# A minibinder against a CENP-V/GFA domain

A proline, set beside a phenylalanine in a surface loop, marked the binding site on the target, a CENP-V/GFA domain-containing protein from the saccharomyceta fungi. The starting design was a 90-residue minibinder that met this site with two helices. All structures and outcomes here were computer predictions, and none was tested at the bench.

Target sequence: MVQRATATCFCGAVQLEFPAEGEDMVDSFICNCTDCRKITASMFASNFIVKDSSMKHVRGEEKLTQYAQNKTIESGNTMTNFFCSVCGTLMYRRSSGFPGMSITRIGTVDDFSLHETLLKPRIEQFTKDRVSWFHGGDGVEQVEGNYYAGGK

Starting binder: GGSGGSSGGSREELEELLRRKRRQLERIRRLMRASESDLAEVKEKMKKANKKSSAKLKKKKAEVEEFMAELRAEMKMVEEEIKELEKQLS

Co-folded model of the target and the binder:
């Protein structure tokens, strides 16, 4: 039996439930790429990947606003961002090149202890784009570029 | 302490890389199983689809099949890397 957890936007209108461990919590990672910095308005994104069929919208799915773009992706894949329409919190991203998965945001997870345990990033990608004053976390595997083949 | 290119340092680096490659392989396997589940679900929905929804399901099926092909190629490459590392450590 796997631990399940919730993630909630800042205003509370959107809430997700997901497995925090086991088969359907595929991975957790940091991305330093400039797209991630722009979309998060922060110096990096902190993410975990869950299978869509194991993630539930507890409430507020109808309040999600989508923003899709493929202008920076030569393969033609589309990255779709899902924001709470009330408060703007980015809840998850989906890529046509990464079907059936949601790239969900560690910082939206309500049990803060999970940020440091089950959901602690295992990989830090695009370290070549990392700001010079940040040196990453202990025990996190660093990759200069894209770690996931589908992310071209 | 040892300094310079002792075999202990080189072995430790190879062992760490092997652990990383094994974790990578496990992630690929998880993605493959998830995709197999998605493919099965899409095929079931296609049995009940009307004309309009059938086109969307066909596109989704193709996307999942293409992703699975990419995963198989990546899995093969990582498996060969693991085999080579295991040989070097034997």
């Amino acid at each position: 039996m796997v631990q399940r957890a919730t993630a909630t936007c800042f205003c509370g209108a959107v809430q997700l439930e997901f497995p925090a461990e086991g088969e359907d919590m595929v991975d957790s990672f940091i991305c330093n790429c400039t797209d991630c910095r722009k979309i998060t308005a922060s110096m990096f994104a902190s993410n975990f990947i869950v299978k869509d069929s194991s993630m539930k919208h507890v409430r507020g799915e109808e309040k999600l606003t989508q923003y899709a773009q493929n202008k920076t992706i030569e393969s033609g894949n589309t990255m779709t961002n899902f924001f709470c329409s009330v408060c703007g919190t980015l809840m998850y991203r989906r890529s046509s090149g990464f079907p059936g998965m949601s790239i969900t945001r560690i910082g939206t997870v309500d049990d803060f202890s999970l940020h440091e345990t089950l959901l602690k990033p295992r990989i830090e990608q695009f370290t070549k784009d990392r700001v010079s004053w940040f040196h990453g976390g202990d025990g996190v595997e660093q990759v200069e570029g894209n770690y996931y083949a589908g992310g071209k | 302490g040892g300094s310079g290119g002792s075999s202990g340092g080189s072995r430790e680096e190879l062992e760490e890389l092997l652990r990383r490659k094994r974790r990578q392989l496990e992630r690929i396997r998880r993605l493959m199983r998830a995709s197999e589940s998605d493919l099965a679900e899409v095929k079931e929905k296609m049995k009940k689809a009307n004309k309009k929804s059938s086109a969307k399901l066909k596109k989704k099926k193709a996307e999942v099949e293409e992703f699975m092909a990419e995963l198989r190629a990546e899995m093969k490459m990582v498996e060969e890397e693991i085999k080579e590392l295991e040989k070097q450590l034997s």

Each trial made one or more swaps in the template, the best binder so far, and was compared with it.

## Asp27, Lys51 and the Pro99 loop of the target

Trial 1 combined Arg27Tyr and Ala34Gln, and the predicted affinity fell sharply. On the binder's first helix, Arg27 had formed a salt bridge with the target's Asp27, hydrogen-bonded to Tyr147 and packed against Ile123, while Ala34 had rested on the target's Lys51. The variant could not be placed reliably on the target, and neither swap could be blamed alone.

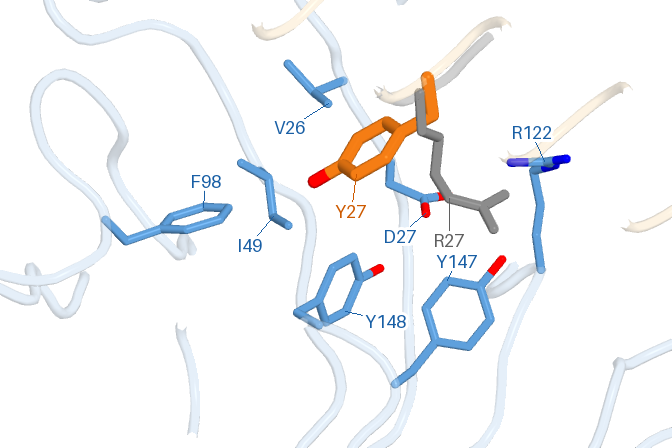
Arg27Tyr overlaid on the template's pose near the target's Asp27, Tyr147 and Tyr148, with the old side chain gray, the new one orange and target residues blue. Each close-up shows one of several predicted models, with close polar atoms joined by dashes; the text counts only contacts that most of the models share.

In trial 2, grafting Lys83Ala onto the template left its modelled grip about the same. This second-helix position made no lasting contact with either side chain. Elsewhere, binder Glu74 gained a hydrogen bond to the backbone of the target's Ala149, but the swap was not kept.

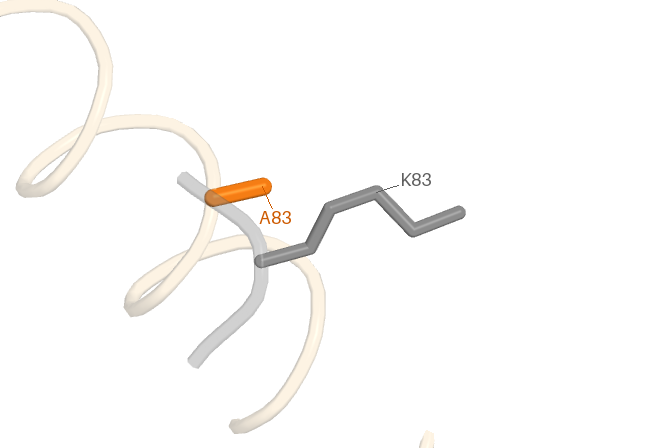
Lys83Ala, with no target residue near enough to be drawn.

In trial 3, Ser37Trp with Glu63His appeared to compromise predicted binding severely. Ser37 had only brushed the target's Lys51, and Glu63 its Ser96 and Pro99. No dependable bound structure emerged. Tryptophan may have been too bulky, but the histidine could also have contributed.

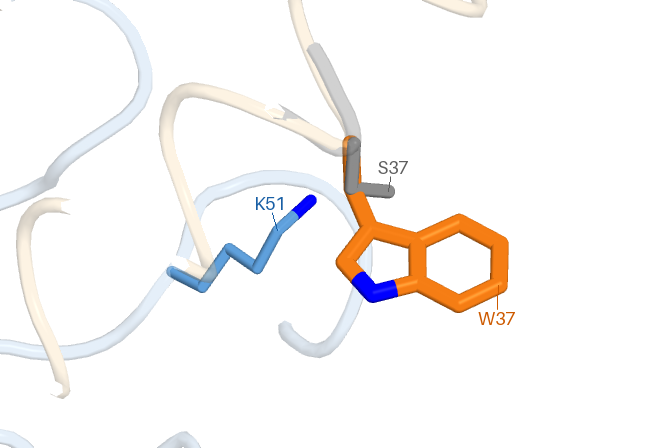
Ser37Trp overlaid on the template's pose beside the target's Lys51.

Trial 4 made Ser37Asn alone, which was predicted to impair binding greatly. Even this modest enlargement left the binder's placement uncertain. The position may have needed a small side chain, though serine's slight contact with the target's Lys51 did not explain so large a loss.

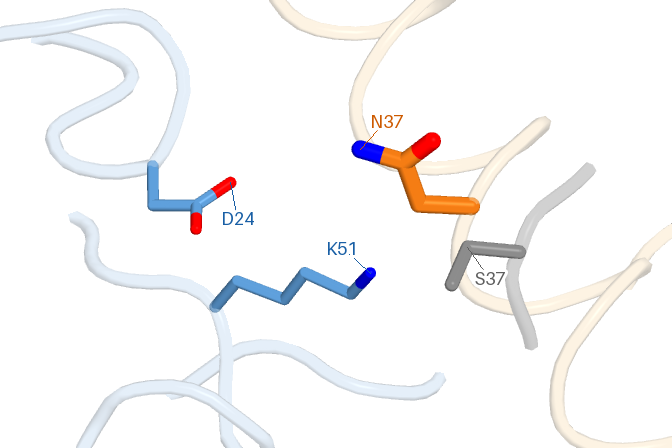
Ser37Asn with the target's Asp24 and Lys51.

For the Phe67Leu variant of trial 5, the computed affinity declined steeply. Phe67, on the second helix, had packed against the target's Phe98 and Pro99, and with leucine no convincing complex formed. Aromatic rings pack well against both residues, and this template may have had too little other contact to spare the ring.

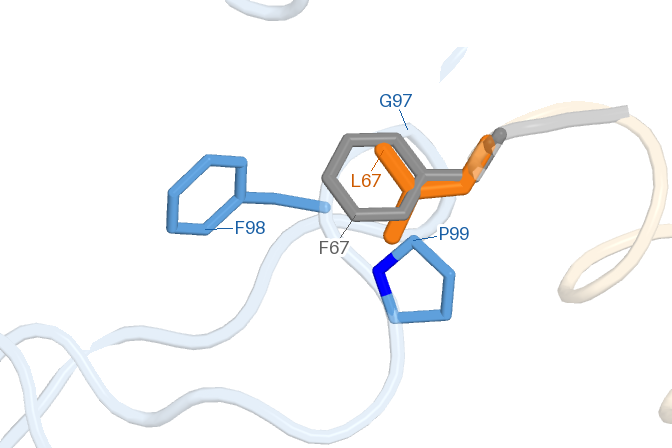
Phe67Leu overlaid on the template's pose by the target's Gly97, Phe98 and Pro99.

In trial 6, adding Arg27Glu greatly loosened the predicted grip, leaving no trustworthy binding position. Glutamate could not reproduce arginine's salt bridge to the target's Asp27, and in the same pose it would have set one negative charge against another, a plausible reason for the loss.

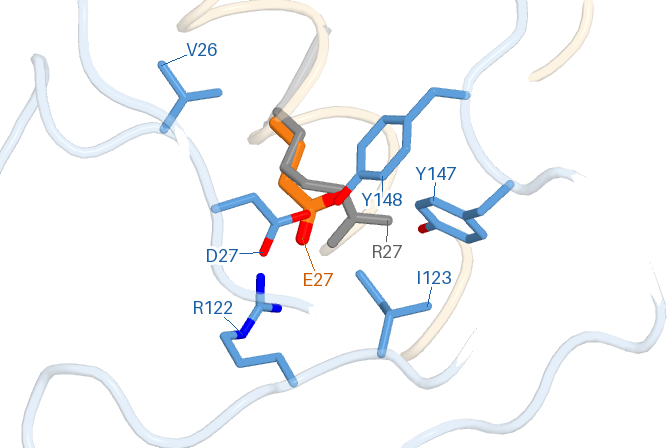
Arg27Glu overlaid on the template's pose among the target's Asp27, Arg122, Ile123 and Tyr147.

Trial 7 paired Phe67Trp with Glu70Pro, which appeared to damage modelled binding badly. Glu70 had only grazed the target's Gly150, and the variant found no settled place on the target. Proline could have disrupted the second helix, or tryptophan could have crowded the target's Phe98 and Pro99. The starting design remained the template.

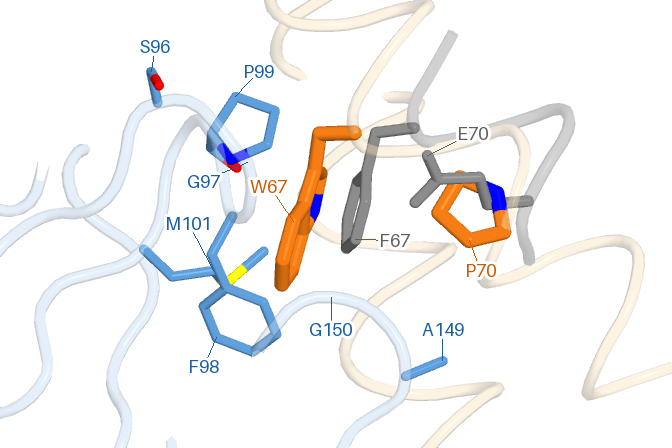
Phe67Trp and Glu70Pro overlaid on the template's pose near the target's Phe98, Pro99 and Gly150.

## Around the target's Val26 and Met101

Trial 8 made Ala34Ile, which was expected to improve binding. Alanine had reached only the target's Lys51, whereas isoleucine also packed against Val26 and Met101, probably covering hydrophobic surface that a methyl group could not. The binder's Arg27 and Phe67 gained packing against the target's Tyr148 and Met101 respectively, and binder Glu41 formed a salt bridge with Lys51. This variant became the template.

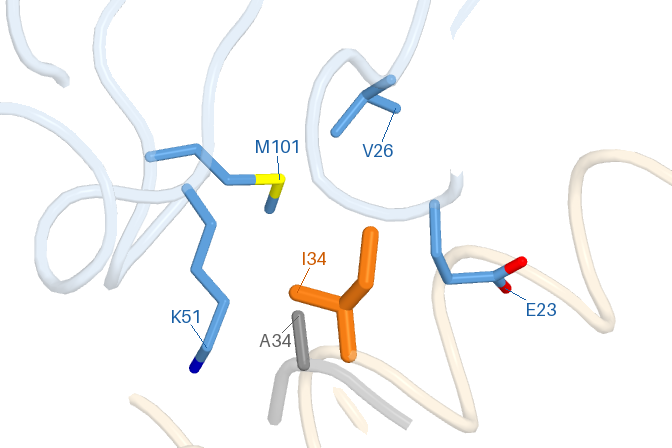
Ala34Ile among the target's Glu23, Val26, Lys51 and Met101.

Trial 9 tried Phe67Leu on this template, and the predicted affinity declined, though less than in trial 5. Phenylalanine had touched the target's Phe98, Pro99, Met101 and Ala149, while leucine reached only Phe98. The first helix suffered too, as Leu31, Ile34 and Glu41 lost their respective contacts with the target's Phe98, Val26 and Lys51. Phe67 stayed.

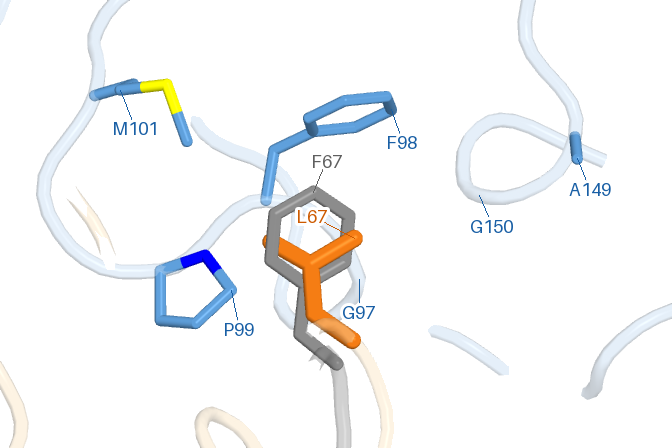
Phe67Leu beside the target's Phe98, Pro99, Met101 and Ala149.

In trial 10, introducing Arg30Lys tightened the modelled grip. Both side chains hydrogen-bonded to the backbone of the target's Gly22 and Met25 and packed against Val26. Lysine traded the salt bridge with the target's Glu23 for packing, added a hydrogen bond to the Val26 backbone and no longer sat close to the positive Arg122. Its compact amine may have fitted these backbone carbonyls better. Binder Arg27 gained a salt bridge with the target's Glu141 and lost its packing against Tyr148. Lys30 was carried forward.

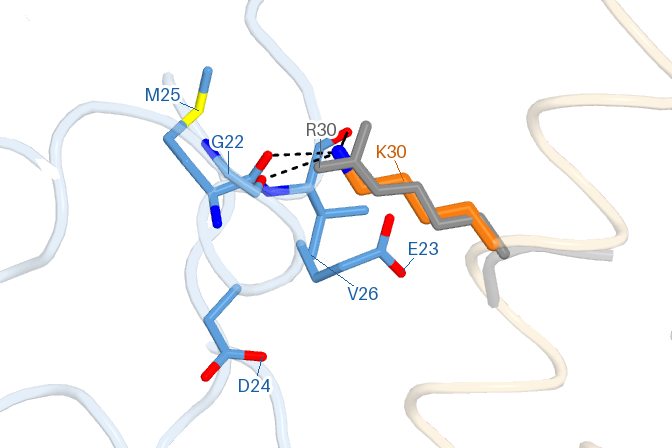
Arg30Lys against the target's stretch from Gly22 to Val26.

In trial 11, Ile34Asp appeared to weaken predicted binding drastically, and no credible complex was found. Isoleucine had packed against the target's Val26, Lys51 and Met101. Aspartate might have paired with the lysine, but burying its charge against the other two was probably too costly.

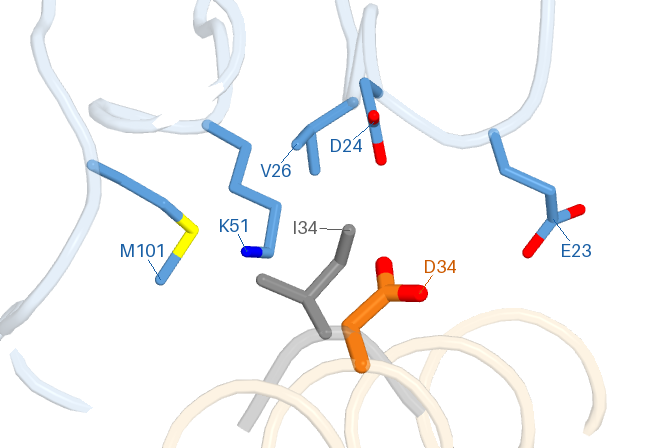
Ile34Asp overlaid on the template's pose by the target's Val26, Lys51 and Met101.

## The target's Pro99 and Gly100

Trial 12 made Asp38Asn, which was computed to improve binding. Asp38 had formed a salt bridge with the target's Lys51 in the starting design, but by now it only skimmed Lys51, Pro99 and Gly100. Asparagine packed against Gly100, and binder Glu63 settled against the target's Ser96. A neutral amide was probably easier to hold against the loop than a poorly paired charge. Asn38 joined the template.

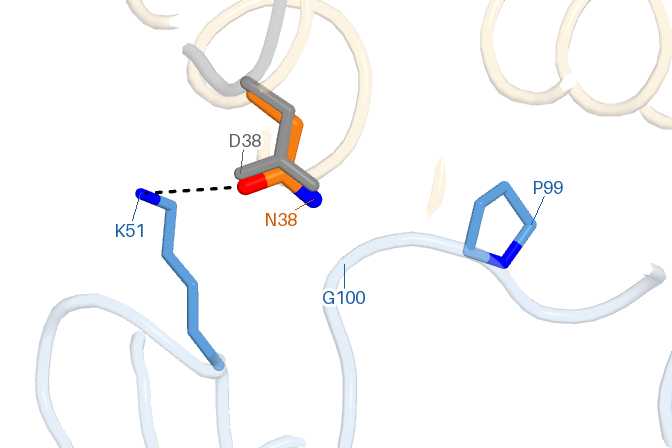
Asp38Asn near the target's Lys51, Pro99 and Gly100.

For the Lys60Leu variant of trial 13, the predicted affinity held steady. Lys60, on the second helix, had made no consistent contact, and leucine came only just within reach of the target's Pro99 and Gly100, apparently too little to matter. The lysine was retained.

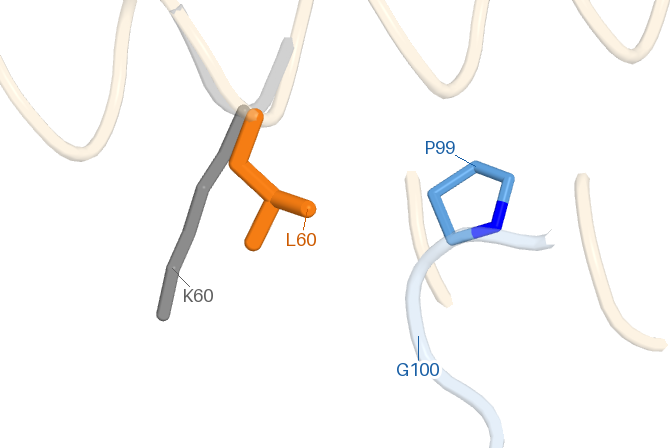
Lys60Leu near the target's Pro99 and Gly100.

## The target's tyrosine pair and Phe98 loop

In trial 14, grafting Gln24Phe and Arg27Phe together onto the template improved its predicted grip. Gln24 had made only glancing contact with the target's Tyr147, while Phe24 packed against Tyr147, Gly150 and Gly151. Phe27 gave up arginine's salt bridges to the target's Asp27 and Glu141 and its hydrogen bond to Tyr147, and packed against Val26, Asp27, Tyr147 and Tyr148.

The added ring packing seemingly outweighed these losses, along with those of the binder's Lys30, Asn38 and Glu63 contacts to the target's Gly22, Gly100 and Ser96 respectively. Both swaps were kept, and neither could be credited alone. The similar tyrosine at position 27 had fared badly in trial 1, but on another template and with another partner swap.

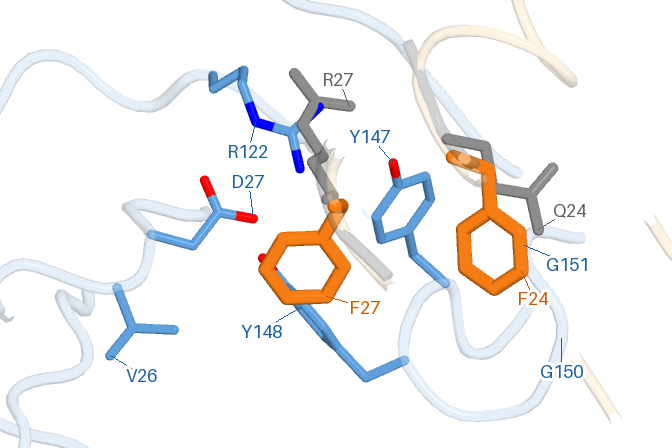
Gln24Phe and Arg27Phe with the target's Val26, Asp27, Tyr147, Tyr148, Gly150 and Gly151.

Trial 15 returned to Phe67Leu, which this time appeared neutral for predicted binding. Leucine kept contact with the target's Phe98 but lost Pro99 and Met101. The binder's Lys30 and Asn38 gained hydrogen bonds to the target backbone at Gly22 and Pro99 respectively. The shrinking penalty across three templates suggested that a better-anchored first helix depended less on this ring. Phe67 was nonetheless retained.

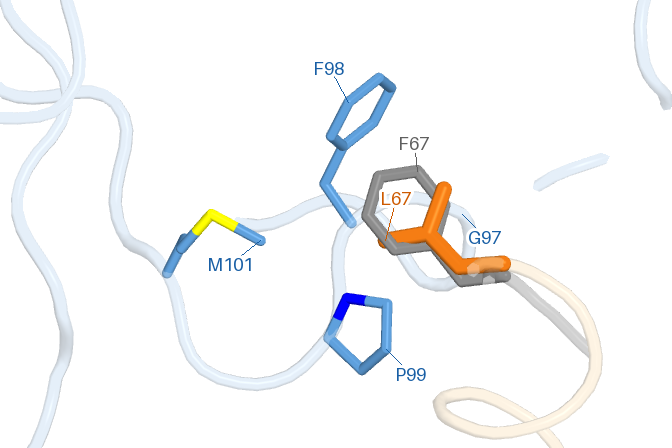
Phe67Leu by the target's Gly97, Phe98, Pro99 and Met101.

Trial 16 combined Gly5Asn and Val64Ile, which probably made no difference to modelled binding. Position 5, in a binder loop, had no stable contact before or after. Isoleucine at 64 packed against the target's Pro99 just as valine had. Neither swap was adopted.

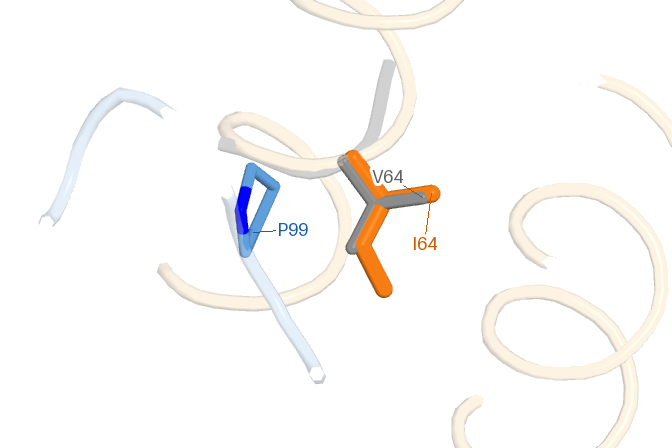
Val64Ile against the target's Pro99.

For the Phe27Ser and Glu63Tyr variant of trial 17, the predicted affinity declined. Serine hydrogen-bonded to the target's Asp27 and Arg122 but lost the ring's packing, including that against Tyr147 and Tyr148. Tyr63 lay against the target's Ser96, whereas glutamate had touched Pro99. The binder's Arg20 and Arg23 also lost their salt bridges to the target's Glu141. Removing the ring was a plausible cause, though the swaps were not separated, and both were dropped.

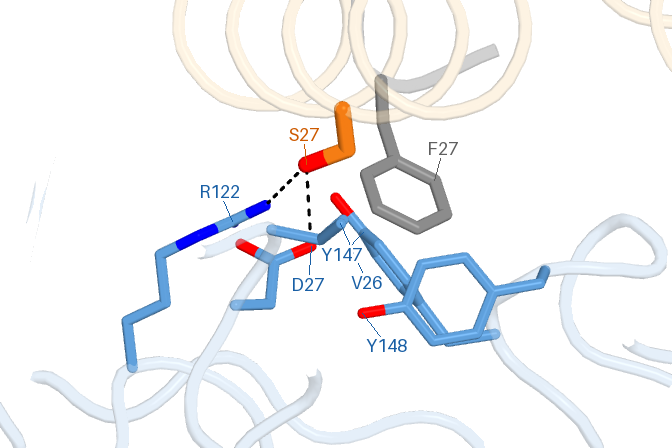
Phe27Ser among the target's Val26, Asp27, Arg122, Tyr147 and Tyr148.

## The whole interface

The best design came from trial 14 and carried Gln24Phe, Arg27Phe, Arg30Lys, Ala34Ile and Asp38Asn. It was predicted to bind far better than the starting design, with a confidently modelled interface.

Final binder: GGSGGSSGGSREELEELLRRKRRFLEFIRKLMRISESNLAEVKEKMKKANKKSSAKLKKKKAEVEEFMAELRAEMKMVEEEIKELEKQLS

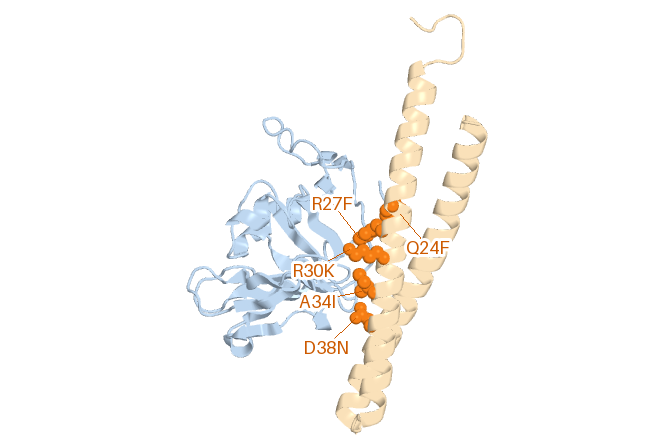
The final complex, with the target pale blue, the binder pale orange and the side chains that differ from the start as orange spheres.

The predictions favored a hydrophobic center on the first helix. Binder Phe24 and Phe27, introduced as a pair, covered the target's Tyr147 and Tyr148, while Leu31 and Ile34 covered its Val26, Phe98 and Met101. On the second helix, Val64 and Phe67 held the target's Pro99 loop, and leucine matched Phe67 only on the most improved template.

Around that center, the predictions favored lysine at binder position 30 for the target's backbone, serine at 37 beside its Lys51, and neutral asparagine at 38. Salt bridges lined the rim, from the binder's Arg20 and Arg23 to the target's Glu141, from Arg33 to Glu23 and from Glu41 to Lys51, though these positions were never varied. The predictions argued against acidic side chains at binder positions 27 and 34 and against enlarging Ser37. Less certainly, because other swaps came with them, they also argued against serine at 27 and proline within the second helix.